The starting design was a 118-residue nanobody (VHH) that sat against a DUF3305 domain-containing protein from an unclassified Terasakiella, using its CDR loops and one face of its framework. All structures, and the effect of every substitution, came from computational prediction rather than measurement. Residues are numbered sequentially along each chain, not by an antibody scheme.

Target sequence: MQIQETMPLGVLVERRKIDHPWQEFAWHVFGVLPGARDDADWETISMEEKQAVYLAKTMNVDLYQRETEGYKNNLESGQPAIFVVLRQGEEEDEHEVDPFLITACPYEAADYLESGEEIVEAVPMPDGVRIWVENFVREHHVEQKFKKRRLRRQEDGLARRIPVRGGRA

Starting nanobody sequence: QVQLVESGGGLVQPGGSLRLSCVDSRSSFIRDTYNWYRQAPGKERELVAALAAYDVPLYADSVKGRFTISRDNAKNTVYLQMRDLKPEDTAVYYCNLRDGETNLPGPWGQGTQVTVSS

Modelled complex:
Amino acid sequence: MQIQETMPLGVLVERRKIDHPWQEFAWHVFGVLPGARDDADWETISMEEKQAVYLAKTMNVDLYQRETEGYKNNLESGQPAIFVVLRQGEEEDEHEVDPFLITACPYEAADYLESGEEIVEAVPMPDGVRIWVENFVREHHVEQKFKKRRLRRQEDGLARRIPVRGGRA
Amino acid sequence: QVQLVESGGGLVQPGGSLRLSCVDSRSSFIRDTYNWYRQAPGKERELVAALAAYDVPLYADSVKGRFTISRDNAKNTVYLQMRDLKPEDTAVYYCNLRDGETNLPGPWGQGTQVTVSS
Repeated sequence: MQIQETMPLGVLVERRKIDHPWQEFAWHVFGVLPGARDDADWETISMEEKQAVYLAKTMNVDLYQRETEGYKNNLESGQPAIFVVLRQGEEEDEHEVDPFLITACPYEAADYLESGEEIVEAVPMPDGVRIWVENFVREHHVEQKFKKRRLRRQEDGLARRIPVRGGRA
Repeated sequence: QVQLVESGGGLVQPGGSLRLSCVDSRSSFIRDTYNWYRQAPGKERELVAALAAYDVPLYADSVKGRFTISRDNAKNTVYLQMRDLKPEDTAVYYCNLRDGETNLPGPWGQGTQVTVSS
């Protein structure tokens, strides 16, 4: 069982004109939109002299039981967020970025910062999404309350890698 | 031109604490992203923590619960507070900026050495 629950969110992307020697525009995640069309493909939402906003695509946020520690940490952070990973577009495309991943798990998002090539941005989690994630955590999160004595567990390094998500490792 | 200066490294015993500082020579912007990376001898550079736009913190699994990233805008400084240090945290720690206006990465600093040993 890989995916436990899924919600589609539109990914809003901002292009802003900037004053820079080599770069005419900067691209950012503007927000996420519950209820966006499944077939969204870079629809212009607004176009002003120095700023354009696009509904770039609709992507699924997937919640997994094994990631509930991450979701809980996100919700408790004071600013619950949705993370969007942008990649560089391949060409002289007008849309110089490509939303690649969307997640509610800060640990999954942090993995994409390792290379320095992708852009990871956080945007406010919409209330409906927050409630959905809260319910998922309440229903599926198992807190570690039992003593782990003598369990070399899987002594191995293997068991340690797994508990890092749900325990203190 | 962005200039980042790291400091606060040193030698510490296992279980000890250190606070690293990264001073940005420019006024910071709330959309700027600051990253802390580290590189141990013979290993690839790896992410430790990041302060994403709007001060949203991100942490690598290996440091969660032990390290805290924060910012003091009055001092143009980003901090990495490290607690419960372990020998595997020994590395050169680097601060890096992603500019919030252009969304481009800035240069790397020179780094600050953290050594955790008995």

In the framework, Tyr37 hydrogen-bonded to the backbone of the target's Leu113, Leu47 lay against the same helix, and Lys64 rested on the target's Tyr107. In CDR2, Val56 and Leu58 covered a hydrophobic patch around the target's Phe83. CDR1 contributed a salt bridge from Arg31 to the target's Glu14. In CDR3, Asn103 hydrogen-bonded to the target's Glu121 and Trp27 backbone, while Thr102 and Leu104 met the target loop bearing Gln23. Each round was built on, and compared with, the best design up to that point, called the baseline.

Round 1 put tryptophan in place of Val56 in CDR2, and predicted binding improved. Valine had reached the target's Ala81, Phe83 and Ala122. The indole kept these contacts, extended to Asn74, Ser77, Gln79 and Pro106, and hydrogen-bonded to the Gln79 backbone, suggesting that it filled a site too broad for valine. The binder's Lys64 also gained a salt bridge to the target's Glu69. Trp56 entered the baseline.

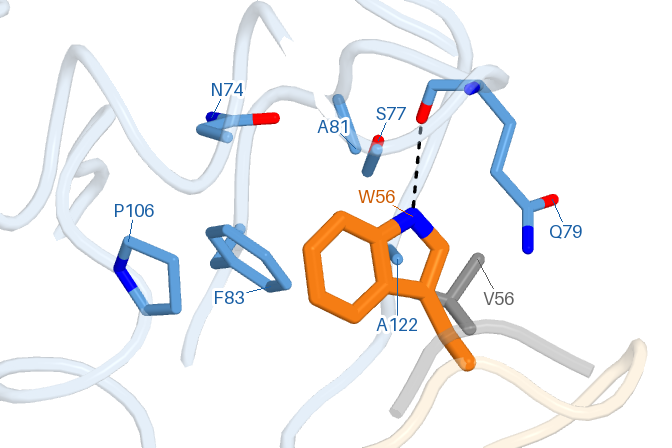
Tryptophan in place of Val56, with the old side chain gray, the new one orange, and target residues including Gln79, Ala81, Phe83 and Ala122 blue. Throughout, dashed lines are the polar contacts of just the one model drawn; the text follows the consensus of the predictions, so the two can differ.

In round 2, with glutamine in place of Asn103 in CDR3, predicted affinity was greatly diminished. Glutamine still hydrogen-bonded to the target's Glu121 and added a bond to His28, but lost the one to the Trp27 backbone. The binder's Leu47 and Trp56 also lost their hydrogen bonds to the target. The extra methylene probably spoiled a closely spaced polar fit, and asparagine was retained.

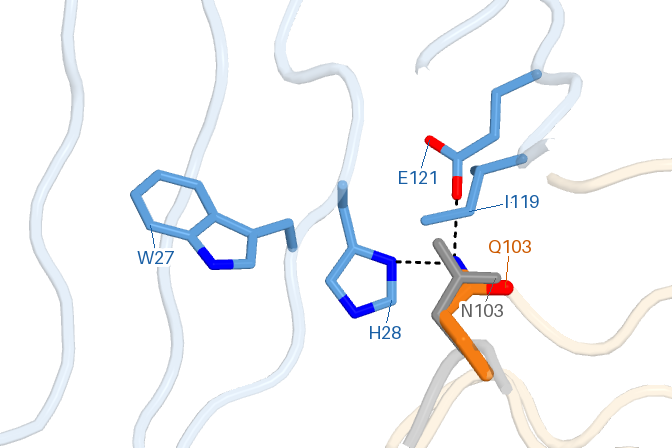
Glutamine in place of Asn103, beside the target's Trp27, His28, Ile119 and Glu121.

After round 3 placed serine at Ala50 and leucine at Tyr54 in CDR2, with aspartate at Gly100 in CDR3, the binder was expected to hold far more loosely than the baseline. Ala50 and Tyr54 had only grazed the target's Leu113 and Gln79, respectively, while the Gly100 backbone had hydrogen-bonded to its His28. The variant could not be placed reliably, so no single substitution could be blamed, and none was kept.

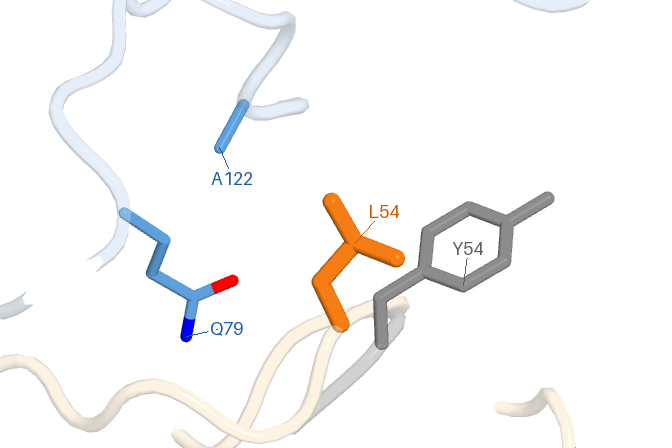
Leucine in place of Tyr54 near the target's Gln79 and Ala122, with the variant laid onto the earlier design's pose.

Round 4 evaluated threonine in place of Arg31 in CDR1, and the prediction was strongly unfavorable. Arginine had paired with the target's Glu14 and leaned on His28, despite the like charge of Arg16 nearby. The short, neutral threonine made no lasting contact, and the binder shifted. The long cationic side chain had apparently helped to set the pose, and it stayed.

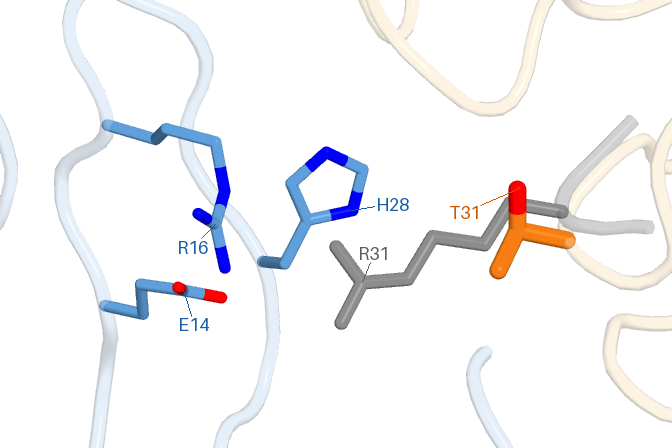
Threonine in place of Arg31, with the target's Glu14, Arg16 and His28.

With asparagine in place of Leu58 in CDR2, the round 5 variant ranked far below the baseline in predicted binding. Leucine had lain against the target's Phe83 and Pro106, whereas the variant had no dependable pose. An amide of similar size would be costly to bury against these nonpolar rings, which may explain the loss. Leu58 was kept.

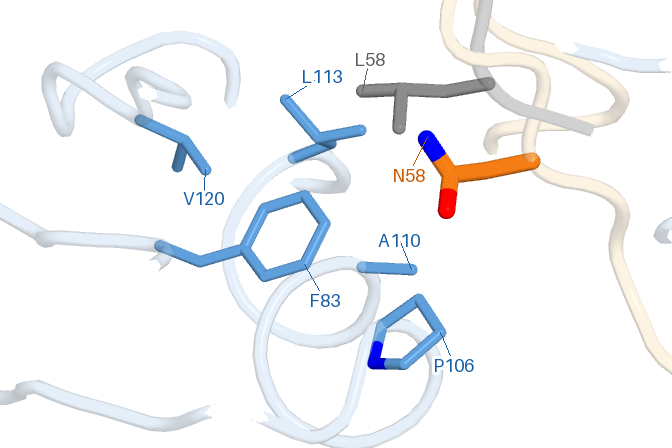
Asparagine in place of Leu58, among the target's Phe83, Pro106, Ala110, Leu113 and Val120.

When round 6 introduced tyrosine in place of Glu101 and aspartates in place of Thr102 and Asn103, all in CDR3, predicted binding worsened. The binder adopted a different pose, in which Tyr101 hydrogen-bonded to the backbone of the target's Val120 and Arg161, and Asp103 formed a salt bridge with its Arg16. Position 102 lost its hold on the target's Ile18, His20 and Gln23, and position 103 its bonds to Trp27 and Glu121. The new contacts evidently did not repay these losses, and the set was dropped.

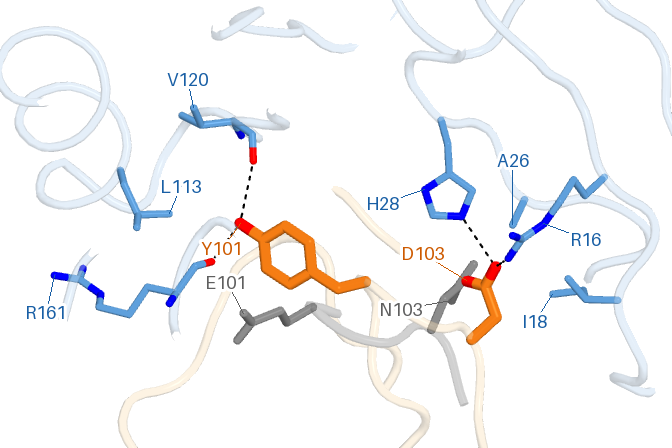
Aspartate in place of Asn103 and tyrosine in place of Glu101 near the target's Arg16, His28, Val120 and Arg161, with the old binder laid onto the new pose.

For round 7, which combined leucine in place of Tyr54, phenylalanine in place of Leu58 and threonine in place of Asn103, computed affinity fell steeply. No trustworthy pose emerged. Phenylalanine may have crowded the target's Phe83 and Pro106, and threonine may have been unable to reproduce asparagine's hydrogen bonds, but the effects could not be separated. The baseline stood.

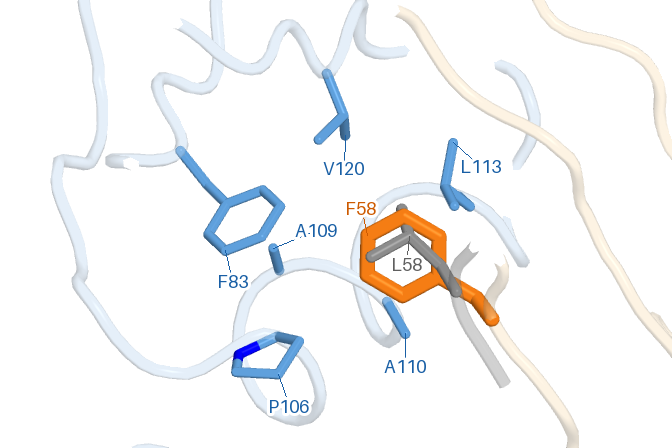
Phenylalanine in place of Leu58, with the target's Phe83, Pro106, Ala109 and Leu113.

After glycine replaced Leu104 in CDR3 in round 8, the modelled hold on the target was much weaker. Leucine had rested on the target's Gln23, and glycine made no persistent contact. Elsewhere, the binder's Tyr37, Lys64 and Arg98 lost contacts with the target's Glu114, Glu69 and Ile119, respectively. Removing the side chain may have both cost packing and loosened the loop, and glycine was not adopted.

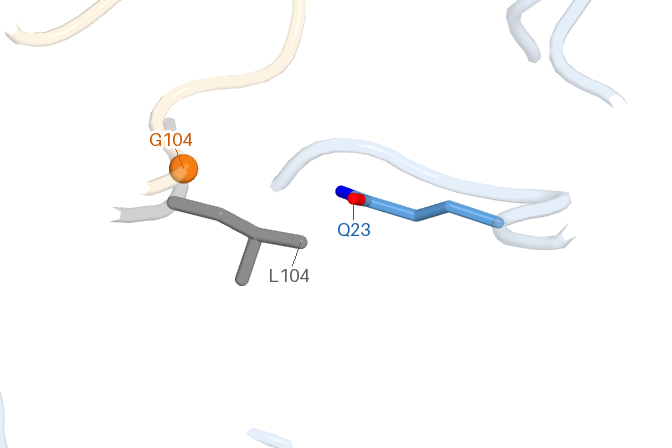
Glycine in place of Leu104, next to the target's Gln23.

Round 9 tested isoleucine in place of Asp55 in CDR2, with serine in place of Gly100 and arginine in place of Leu104, and the computed effect was highly unfavorable. Asp55 had only brushed the target's Gln79, while Gly100 and Leu104 had engaged its His28 and Gln23. With the variant's placement uncertain, the contacts offered no explanation, and the combination was discarded.

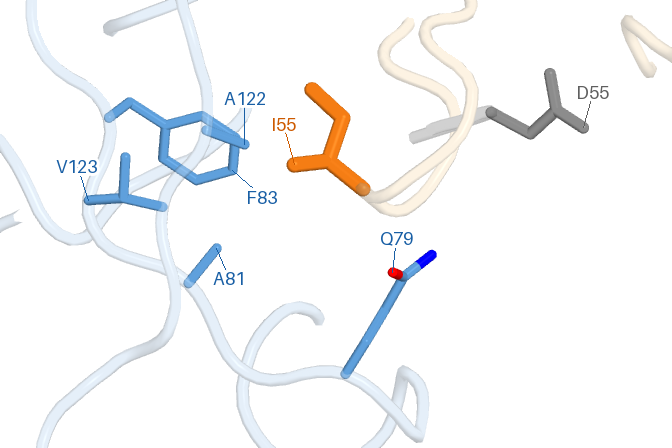
Isoleucine in place of Asp55 near the target's Gln79, Ala81 and Phe83, with the variant laid onto the earlier design's pose.

With valine in place of Pro105 in CDR3, round 10 gave a binder predicted to rank far below the baseline. Proline had scarcely met the target's Gly116, and valine made no stable contact. Yet the pose shifted, and the binder's Tyr37 and Leu47 lost contacts with the target helix bearing Ala110 and Glu114. Proline probably mattered by constraining the loop, and it remained.

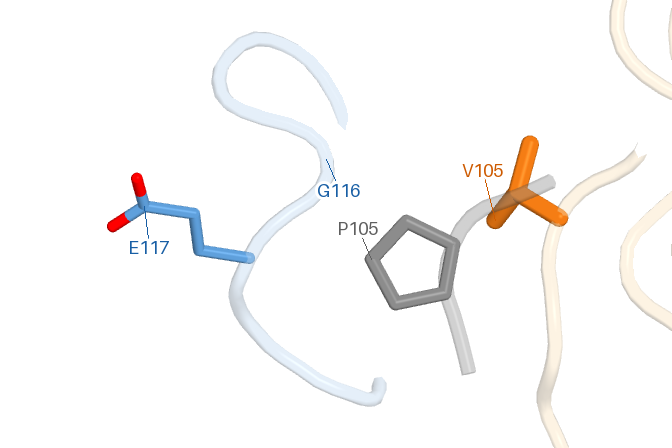
Valine in place of Pro105, beside the target's Gly116 and Glu117.

When round 11 brought methionine in place of Glu101, leucine in place of Thr102 and glutamate in place of Leu104, predicted binding became far worse. The variant found no well-defined pose. Thr102 had fitted against the target's Ile18 and His20, and a glutamate at position 104 might have been repelled by the target's Glu96, but no individual cause was isolated. None was carried forward.

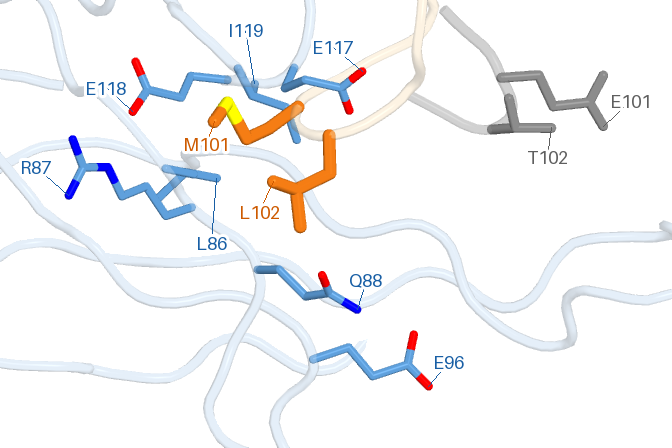
Methionine in place of Glu101 and leucine in place of Thr102 near the target's Gln88, Glu96, Glu117 and Ile119, with the variant laid onto the earlier design's pose.

In round 12, arginine in place of Glu101 raised predicted affinity over the baseline. The contacts did not explain this: both side chains only skimmed the target's Ile18, Ala26 and His28, and the binder's Arg98 lost its hydrogen bond to the backbone of the target's Gly116. A positive charge may simply have better suited a binding site rich in acidic residues. Arg101 joined Trp56 in the baseline.

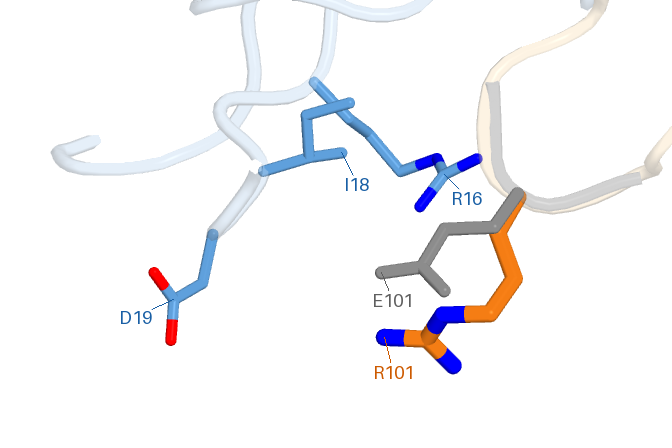
Arginine in place of Glu101, with the target's Arg16, Ile18 and Asp19.

After round 13 put arginine alone in place of Leu104, the binder was predicted to hold much more loosely. Arginine formed a salt bridge with the target's Glu96 and hydrogen-bonded to Gln23, but gave up leucine's contact with Trp22. The binder's Lys64 also lost its salt bridge to the target's Glu69. In this background the new ion pair seemingly did not offset the losses, and the baseline was unchanged.

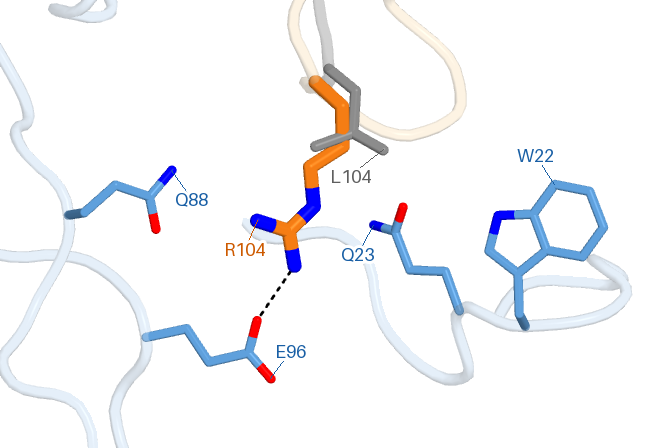
Arginine in place of Leu104, among the target's Trp22, Gln23, Gln88 and Glu96.

Round 14 evaluated leucine in place of Ala52 and serine in place of Tyr54, both in CDR2, together with arginine in place of Leu104, and the prediction was favorable. Alanine had hardly reached the target's Val120, whereas leucine packed against its Phe83 and Glu121. Ser54 stayed peripheral, and Arg104 again paired with the target's Glu96. The binder's Leu58 extended to the target's Ala109 and Ala110, and Arg98 bonded to the backbone of the target's Glu118. Since Arg104 alone had been harmful, the CDR2 pair presumably made the difference, perhaps through fuller packing, although their shares were not resolved. All three were carried forward.

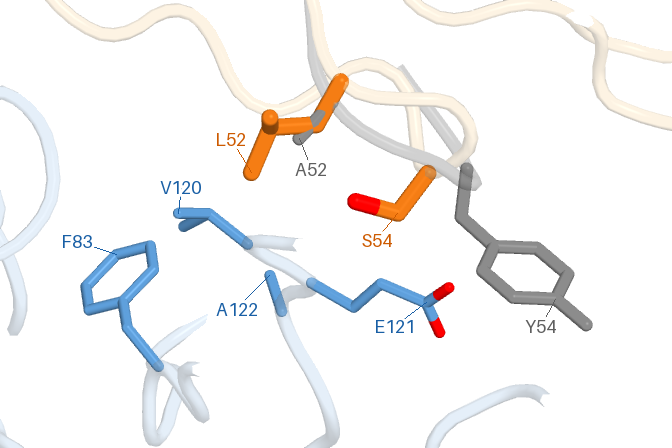
Leucine in place of Ala52 and serine in place of Tyr54, with the target's Phe83, Val120, Glu121 and Ala122.

With leucine in place of Tyr59 in CDR2, and serine in place of Gly100 and lysine in place of Pro105 in CDR3, the round 15 variant ranked below the baseline in predicted binding. Position 59 remained at the fringe of the target's Tyr107 and Ala110, the Ser100 backbone hydrogen-bonded to the target's His28, and Lys105 lay against its Gly116. These modest gains did not account for the decline. Losing the proline's constraint would be consistent with round 10, but was not isolated here, and the set was rejected.

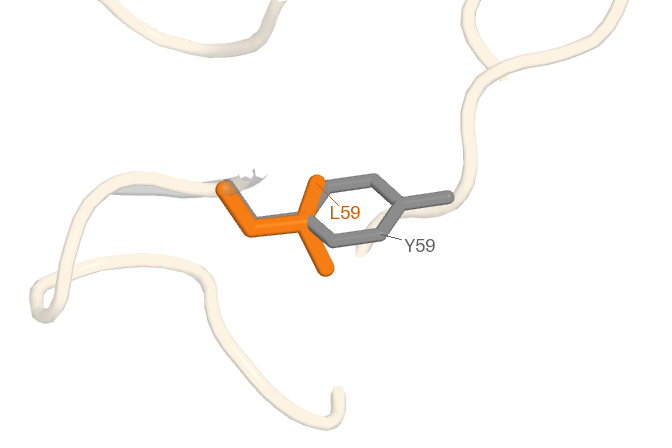
Leucine in place of Tyr59, with no target residue close enough to be drawn.

The best design overall was that of round 14, carrying Leu52, Ser54, Trp56, Arg101 and Arg104. It was predicted to bind far better than the starting design, with a confidently modelled interface in which Arg101 hydrogen-bonded to the backbone of the target's Asp19.

Final nanobody sequence: QVQLVESGGGLVQPGGSLRLSCVDSRSSFIRDTYNWYRQAPGKERELVAALLASDWPLYADSVKGRFTISRDNAKNTVYLQMRDLKPEDTAVYYCNLRDGRTNRPGPWGQGTQVTVSS

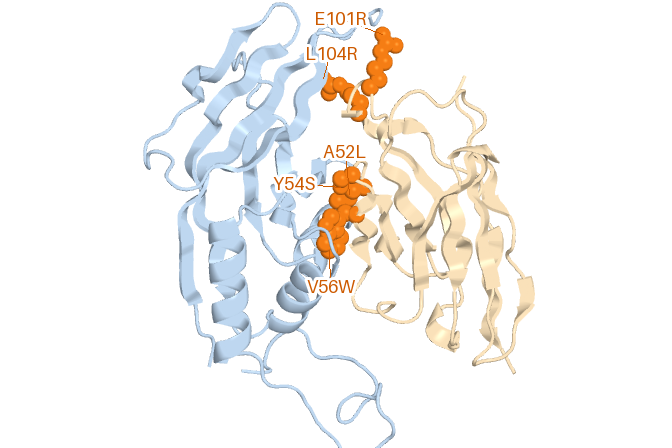
The final complex, with the target pale blue, the binder pale orange and the side chains that differ from the start shown as orange spheres.

Taken together, the predictions favored nonpolar coverage of the target's Phe83 patch, with a large aromatic at binder position 56, leucine at 58 and, as part of a combination, leucine at 52 with serine at 54. Framework residues Tyr37, Leu47 and Lys64 held the adjoining target helices throughout the improved designs. In CDR3, the predictions favored the short amide of Asn103 between the target's Trp27 and Glu121, arginine over glutamate at 101, and retention of Thr102 and Pro105. Position 104 suited leucine, with arginine succeeding only alongside the CDR2 changes, so a new salt bridge was no guarantee of better predicted binding. The predictions disfavored a polar amide at 58, a longer one at 103, glycine at 104, valine at 105 and threonine in place of Arg31, and every combination that altered Gly100 or added acidic residues to CDR3 also fared worse.